# A nanobody against a Pedobacter alpha/beta hydrolase

A protein surface that mixes acidic side chains, hydrophobic groups and exposed backbone poses a problem of chemical matching. A binder must cover the nonpolar parts while compensating polar groups for the water they lose. Here the surface belongs to an alpha/beta hydrolase from Pedobacter, possibly a single domain of it, and the binder is a nanobody. All structures and binding effects described are computed predictions rather than measurements.

Target sequence: MKAFYYDIEPYKIEASGMSLTVLPMEDGTYRVCHFGNVVADLYPEITAAGIYWNGFGQLPLWFAEEIGQQIYACEI

Starting nanobody: QVQLVESGGGLVQAGGSLRLSCAASGFPGNNLRMAWYRQAPGKEREWVAAIRTRNGSTKYADSVKGRFTISRDNAKNTVYLQMNSLKPEDTAVYYCYVKQLGVYWGQGTQVTVSA

Computed backbone of the complex, before any changes:
Amino acid sequence: MKAFYYDIEPYKIEASGMSLTVLPMEDGTYRVCHFGNVVADLYPEITAAGIYWNGFGQLPLWFAEEIGQQIYACEI
Amino acid sequence: QVQLVESGGGLVQAGGSLRLSCAASGFPGNNLRMAWYRQAPGKEREWVAAIRTRNGSTKYADSVKGRFTISRDNAKNTVYLQMNSLKPEDTAVYYCYVKQLGVYWGQGTQVTVSA
């Protein structure tokens, strides 16, 4: 049996009045959940121009960016 | 720019000890999730131990609990893996792993445990 990475510490964020749960995944993605349902698997791309958030699924870009800003604040 | 440099690997007899180091630079803030992984020949890479640099909380794979200790030295921005009571099955390339806004891997350091 493989040993799994056990340092997944979920945290909550607030975005546009919604309480979301973020799970930092082993592969570097951030699984975003609302009421236990996965709404996106976001991942950052760090460039000279800044951080772009990808993988936002059906989320509008403005909402994915807001979530990304909250993730960044928790991660630093 | 982000860099991870592992060191401290080598050849050791079963029952012996080694201390691995991972020097991390270029990361913003002080809230890093750091871990050690290992990969033996013909096997998949597996997680070994993890530490959060900010608060020092630690976790270990069952196969190494009580034998390995992960720790940090904030003055050197370095995380260590103290490996005691080494067994031949601990033979592997050990990789430093950091997660902060993505994932980052070191180059790996070889640990060989002879019977």

Residues are numbered sequentially along each chain, not by an antibody scheme. Each variant edits the working design, the best nanobody so far, and is compared with it.

## 1. Lysine 99 to asparagine

The binder is altered in CDR3 by changing lysine 99 to asparagine, and its predicted grip tightens. Lysine packs against target Pro24 and Met25, whereas asparagine only grazes target Met25, Gly28 and Tyr30. The contacts do not explain the gain, though removing a partly buried charge may help. This becomes the working design.

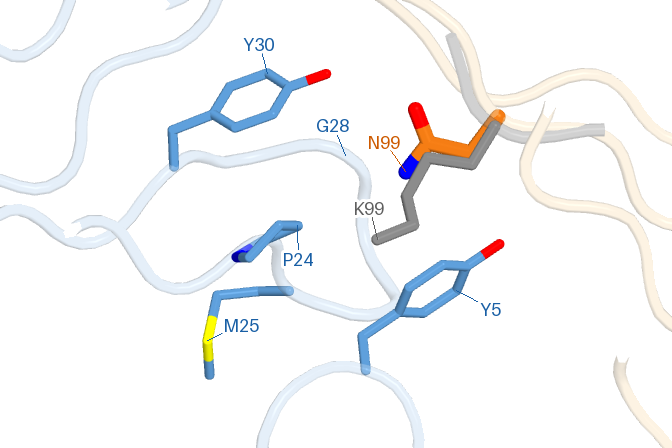
Lysine 99 (gray, old) to asparagine (orange, new), with target Pro24, Met25, Gly28 and Tyr30 (blue). Here and below, any dashes link polar atoms that lie close in one sampled model; only those that persist from model to model count as bonds in the text.

## 2. Leucine 101 to histidine

According to the prediction, changing leucine 101 to histidine in CDR3 makes the binder worse at holding the target. Leucine packs against target Trp53, Tyr72 and Glu75. Histidine keeps the backbone hydrogen bond to target Tyr30 but trades Trp53 for Ile46 and Ile51. Its polar ring probably suits this largely hydrophobic pocket less well, and leucine stays.

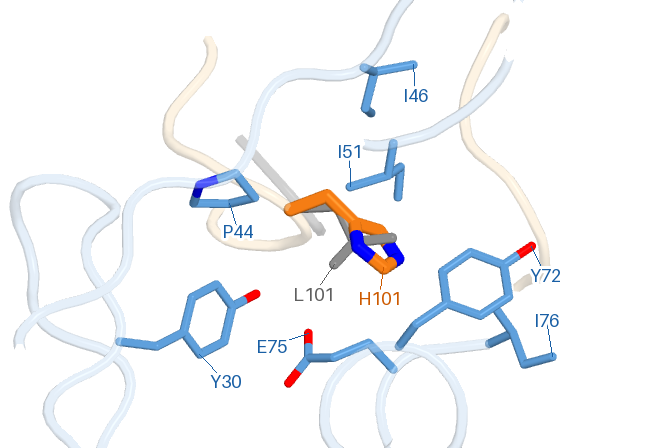
Leucine 101 to histidine, with target Tyr30, Ile46, Ile51, Tyr72 and Glu75.

## 3. Arginine 33 to threonine

Changing arginine 33 to threonine in CDR1 weakens predicted binding. Arginine lies against target Pro24 and forms a salt bridge with target Glu75. Threonine merely brushes target Tyr6 and seems too short to replace either contact. The edit is dropped.

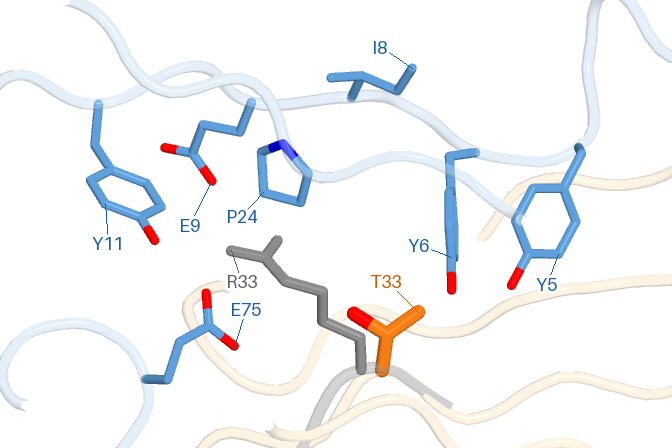
Arginine 33 to threonine, with target Tyr6, Pro24 and Glu75.

## 4. Arginine 54 to glycine

In the arginine 54 to glycine variant, the modelled hold is essentially unchanged. This CDR2 arginine only skims target Cys74 and Ile76, and glycine makes no lasting contact. Binder Arg52 also loses its salt bridge to target Glu9, at no evident cost. The working design stands.

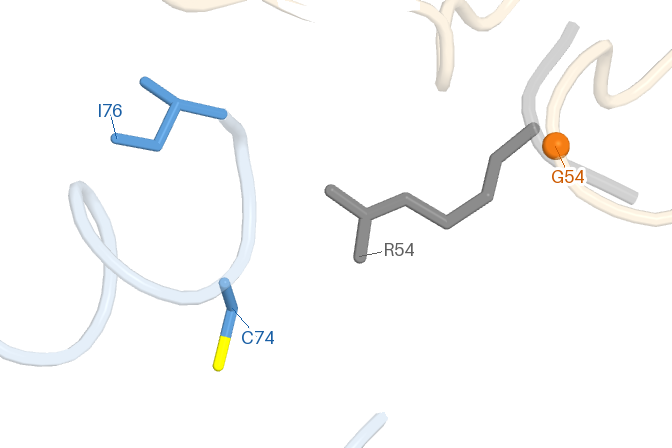
Arginine 54 to glycine, with target Cys74 and Ile76.

## 5. Leucine 101 to serine

As a variant of the working design, leucine 101 to serine is a weaker predicted binder. The backbone now hydrogen-bonds to target Glu75 as well as Tyr30, but the packing against target Trp53, Tyr72 and Glu75 disappears. Extra hydrogen bonds apparently cannot pay for an emptied pocket, so leucine remains.

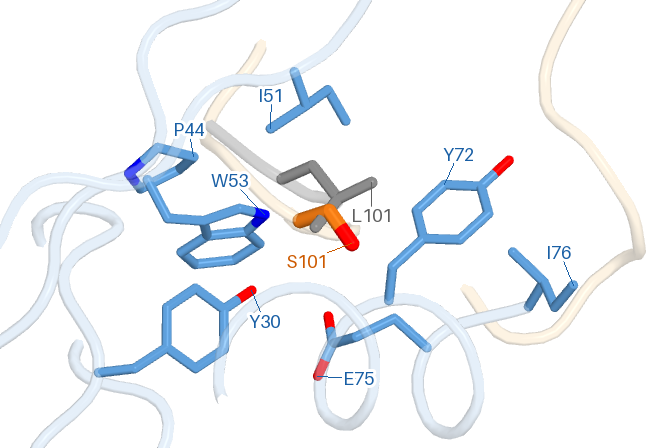
Leucine 101 to serine, with target Tyr30, Trp53, Tyr72 and Glu75.

## 6. Valine 103 to tyrosine

The valine 103 to tyrosine variant is predicted to bind less avidly than the working design. Valine, in CDR3, rests on target Asp27, and tyrosine extends to target Gly28 too. The bulky ring may crowd this target loop despite touching more of it. Tyrosine is not adopted.

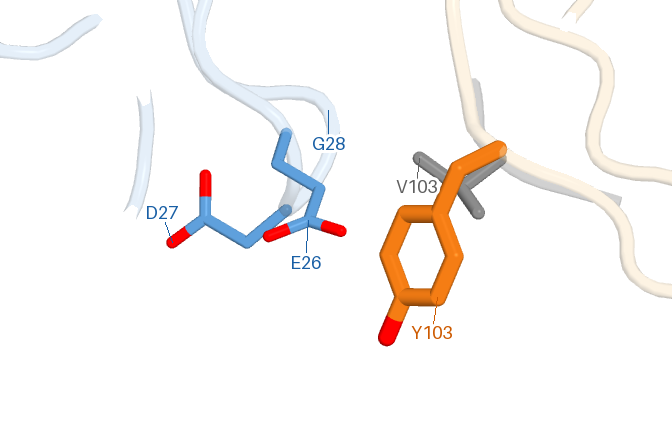
Valine 103 to tyrosine, with target Asp27 and Gly28.

## 7. Arginine 54 to leucine

Changing arginine 54 to leucine leaves the predicted grip about as it was. The faint contacts with target Cys74 and Ile76 vanish, and leucine finds no replacement. As with glycine, the position appears peripheral. Arginine is kept.

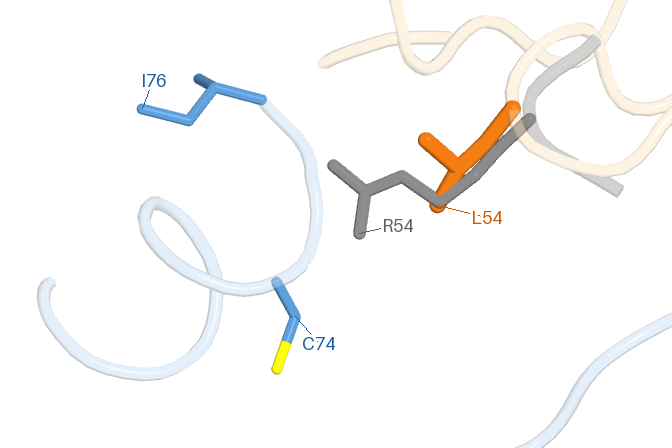
Arginine 54 to leucine, with target Cys74 and Ile76.

## 8. Glycine 56 to aspartate

By the prediction, glycine 56 to aspartate in CDR2 makes the binder no better or worse at holding the target. Neither residue makes steady contact, so the new charge probably stays in water. The edit is not carried forward.

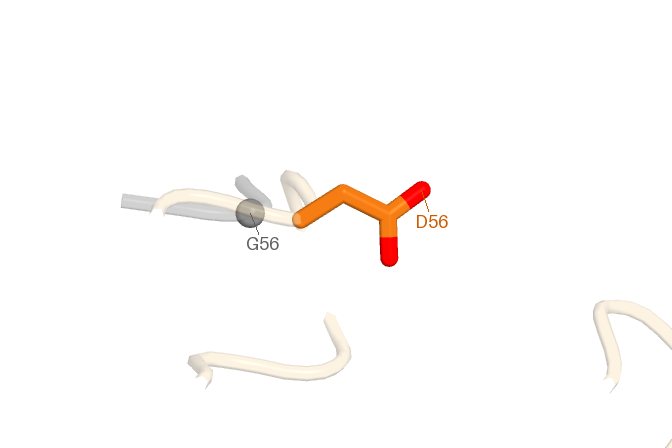
Glycine 56 to aspartate, with no target residue near enough to draw.

## 9. Arginine 33 to tryptophan

Changing arginine 33 to tryptophan weakens computed binding. The indole packs against target Ile8, giving up target Pro24 and the salt bridge with target Glu75. Binder Tyr97 also stops packing on target Glu26. The new contact seems insufficient compensation, and the edit is discarded.

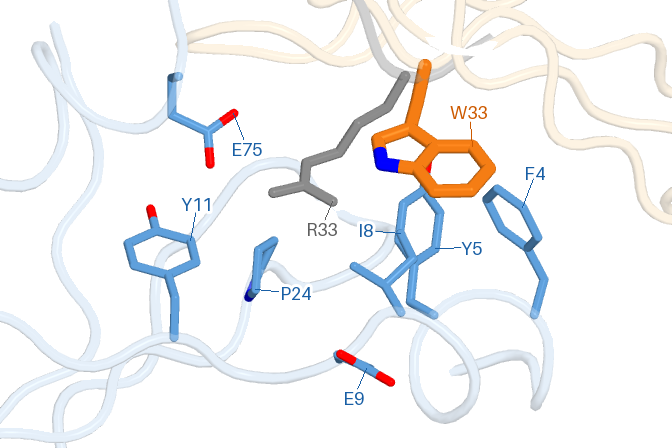
Arginine 33 to tryptophan, with target Ile8, Pro24 and Glu75.

## 10. Alanine 50 to tryptophan and asparagine 99 to phenylalanine

In the variant combining alanine 50 to tryptophan with asparagine 99 to phenylalanine, the predicted hold is weaker. In CDR2, tryptophan reaches target Phe4 and Ile8, where alanine has no steady contact. Phenylalanine turns asparagine's light touch into packing against target Pro24, Gly28 and Tyr30. The added contacts do not explain the loss, and the edits cannot be separated. Neither is kept.

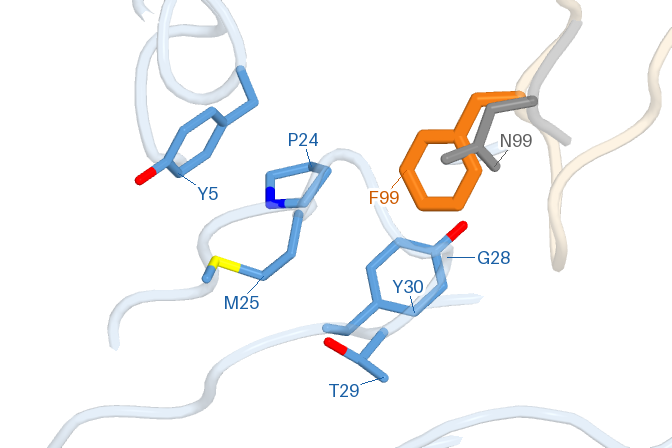
Asparagine 99 to phenylalanine, with target Pro24, Gly28 and Tyr30.

## 11. Tyrosine 97 to aspartate

As a variant of the working design, tyrosine 97 to aspartate is a far weaker predicted binder. Tyrosine, at the base of CDR3, packs against target Glu26 and hydrogen-bonds to its backbone. With aspartate, no reliable binding arrangement emerges. Losing the ring and placing a carboxylate near an acidic loop could both contribute. Tyrosine stays.

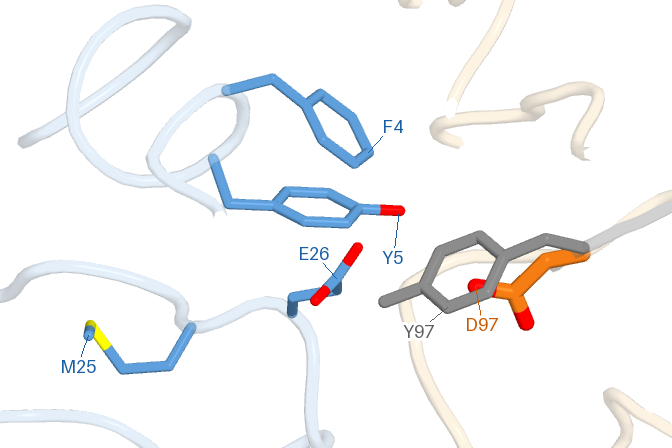
Tyrosine 97 to aspartate, overlaid on the earlier pose, with target Met25 and Glu26.

## 12. Asparagine 55 to tyrosine and leucine 101 to arginine

The variant with asparagine 55 to tyrosine and leucine 101 to arginine is expected to bind far less avidly, and it cannot be placed with confidence. Binder Asn55, in CDR2, only grazes target Glu9, while Leu101 fills the pocket by target Trp53. A charge in that pocket is the likelier cause, though the pair cannot prove it. Both edits are dropped.

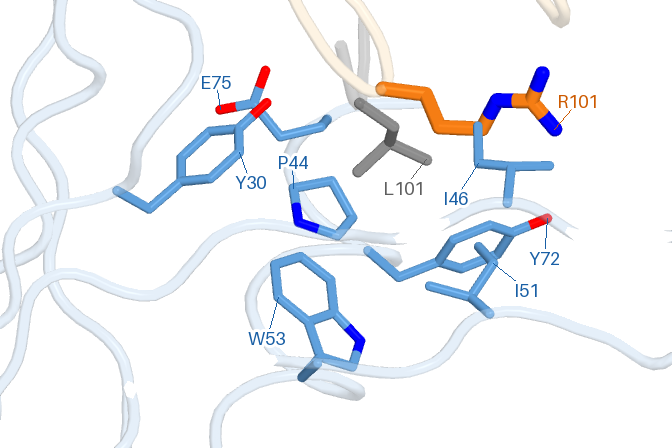
Leucine 101 to arginine, overlaid on the earlier pose, with target Tyr30, Trp53, Tyr72 and Glu75.

## 13. Tyrosine 104 to serine

The binder is altered by changing tyrosine 104 to serine, and its modelled grip stays much the same. This CDR3 ring has only marginal contact with target Ile46, and serine has no steady partner, so little is apparently at stake. The working design is unchanged.

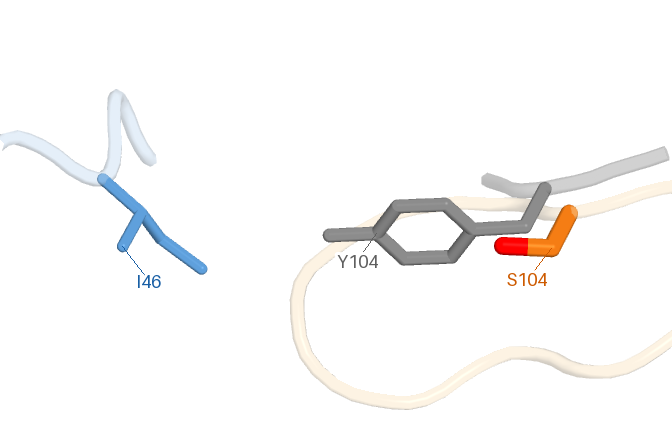
Tyrosine 104 to serine, with target Ile46.

## 14. Arginine 33 to tyrosine and lysine 59 to asparagine

According to the prediction, arginine 33 to tyrosine together with lysine 59 to asparagine makes the binder better at holding the target. Tyrosine exchanges target Pro24 and the Glu75 salt bridge for packing on target Ile8, which binder Asn99 now also meets. In CDR2, position 59 loses a faint contact with target Asp7.

Tryptophan also reaches Ile8 yet fares worse, so the smaller ring may fit better, but this variant cannot divide the credit between its edits. Both enter the working design.

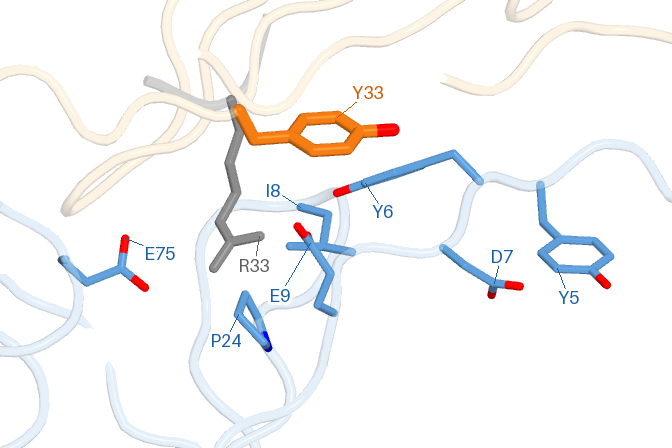
Arginine 33 to tyrosine, with target Ile8, Pro24 and Glu75.

## 15. Valine 103 to alanine

Changing valine 103 to alanine improves predicted binding. Valine by now packs on target Asp27 and Gly28, and alanine keeps only Asp27. However, binder Asn99 and the backbone of binder Gly102 gain hydrogen bonds to target Tyr30, and the backbone of binder Leu101 gains one to target Glu75. A smaller side chain probably lets CDR3 settle closer, consistent with tyrosine's poorer showing here. Alanine is carried forward.

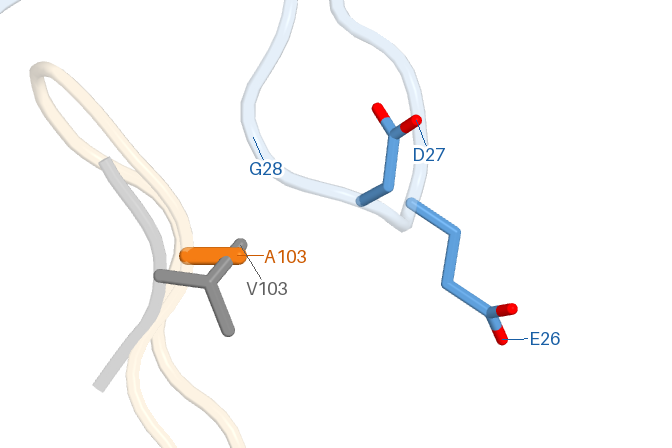
Valine 103 to alanine, with target Asp27 and Gly28.

## 16. Asparagine 31 to methionine

In the asparagine 31 to methionine variant, the computed hold is much weaker. Asparagine, in CDR1, hydrogen-bonds to the backbone of target Cys74 and packs on target Ile76. Methionine keeps neither contact, and a new salt bridge from binder Arg52 to target Asp7 does not make up the loss. The short amide appears to anchor this edge and is retained.

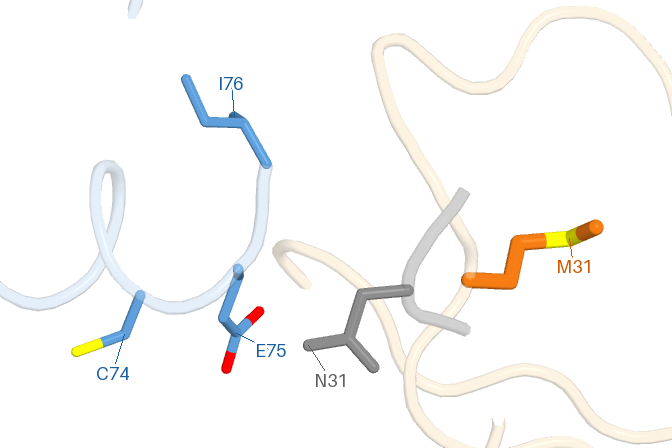
Asparagine 31 to methionine, with target Cys74 and Ile76.

## 17. Asparagine 99 to isoleucine and leucine 101 to asparagine

The variant pairing asparagine 99 to isoleucine with leucine 101 to asparagine is a far weaker predicted binder, with no dependable pose. Isoleucine's side chain cannot reproduce Asn99's hydrogen bonds to target Tyr30 and the Met25 backbone, while asparagine brings polarity to the pocket by target Trp53. Either mismatch could be responsible, and neither edit is kept.

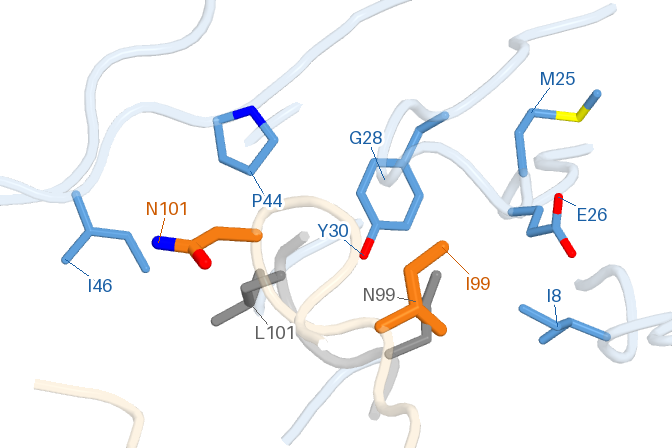
Asparagine 99 to isoleucine and leucine 101 to asparagine, overlaid on the earlier pose, with target Met25, Tyr30 and Ile46.

## 18. Glycine 29 to leucine and tyrosine 97 to arginine

The variant with glycine 29 to leucine and tyrosine 97 to arginine is predicted to bind much less avidly. In CDR1, leucine loses glycine's slight contact with target Ile76. Arginine preserves tyrosine's packing and backbone hydrogen bond at target Glu26, but the pose shifts. Binder Tyr37 stops packing on Glu26, Asn99 loses its bond to target Tyr30, and Ala103 leaves target Asp27. Either edit might cause the displacement, and both are discarded.

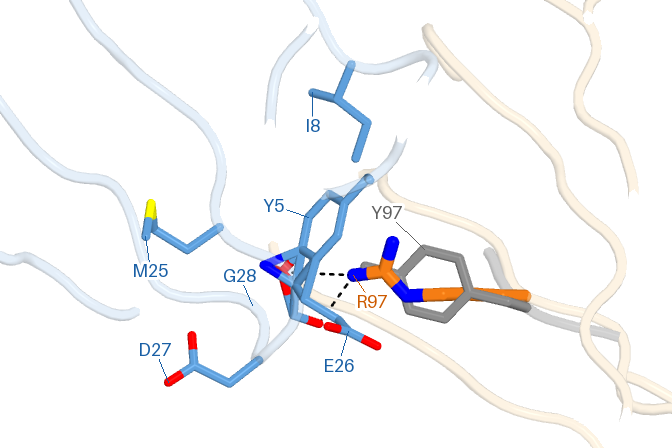
Tyrosine 97 to arginine, with target Glu26, Asp27 and Gly28.

## 19. Tyrosine 33 to arginine

The binder is altered by returning tyrosine 33 to arginine, and its predicted grip loosens. Packing on target Pro24 and the salt bridge with target Glu75 return. However, binder residues 33 and 99 both leave target Ile8, and the hydrogen bonds from binder Asn99 to target Tyr30 and binder Leu101 to Glu75 are lost. This single edit shows that tyrosine is preferred in the present background, perhaps because it supports the CDR3 contacts. Tyrosine stays.

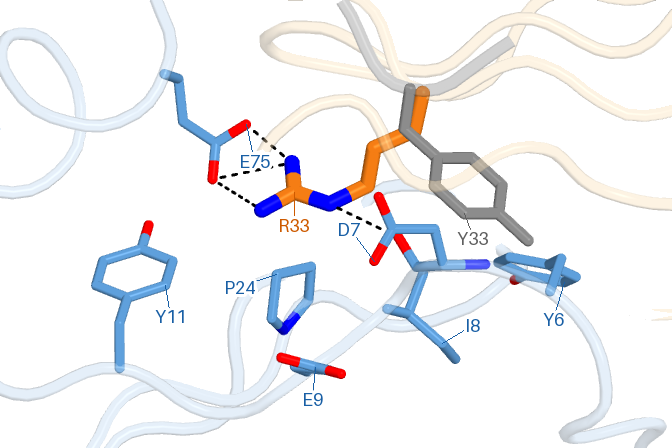
Tyrosine 33 to arginine, with target Ile8, Pro24 and Glu75.

## The final design and what the target favors

The best design is variant 15, which differs from the start by Tyr33, Asn59, Asn99 and Ala103. It is predicted to bind far better than the starting nanobody, with a confidently modelled interface.

Final nanobody: QVQLVESGGGLVQAGGSLRLSCAASGFPGNNLYMAWYRQAPGKEREWVAAIRTRNGSTNYADSVKGRFTISRDNAKNTVYLQMNSLKPEDTAVYYCYVNQLGAYWGQGTQVTVSA

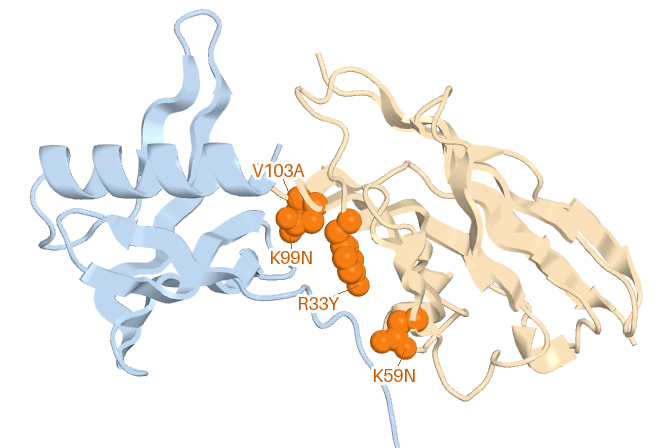
The final complex, with the target pale blue, the binder pale orange and the changed side chains as orange spheres.

The predictions favor an interface centered on CDR3. Binder Leu101 supplies hydrophobic packing against target Trp53 and Tyr72. Asn99 offers a compact amide to target Met25 and Tyr30, and a small residue at 103 appears to let the loop backbone bond to target Tyr30 and Glu75.

Around this center, they favor Tyr97 against target Glu26, Tyr33 against target Ile8, and Asn31 at the backbone of target Cys74. Framework Tyr37 and Trp47 also meet target Glu26 and Tyr5, respectively, but are untested. Binder positions 54, 56 and 104 tolerate the edits tried.

The changes to avoid, by these predictions, are polar residues at 101, bulk at 103, an acid at 97, methionine at 31, and threonine or tryptophan at 33. Although the target is acidic, an extra salt bridge does not ensure stronger predicted binding, and close fit with well-placed neutral hydrogen bonds appears to matter more.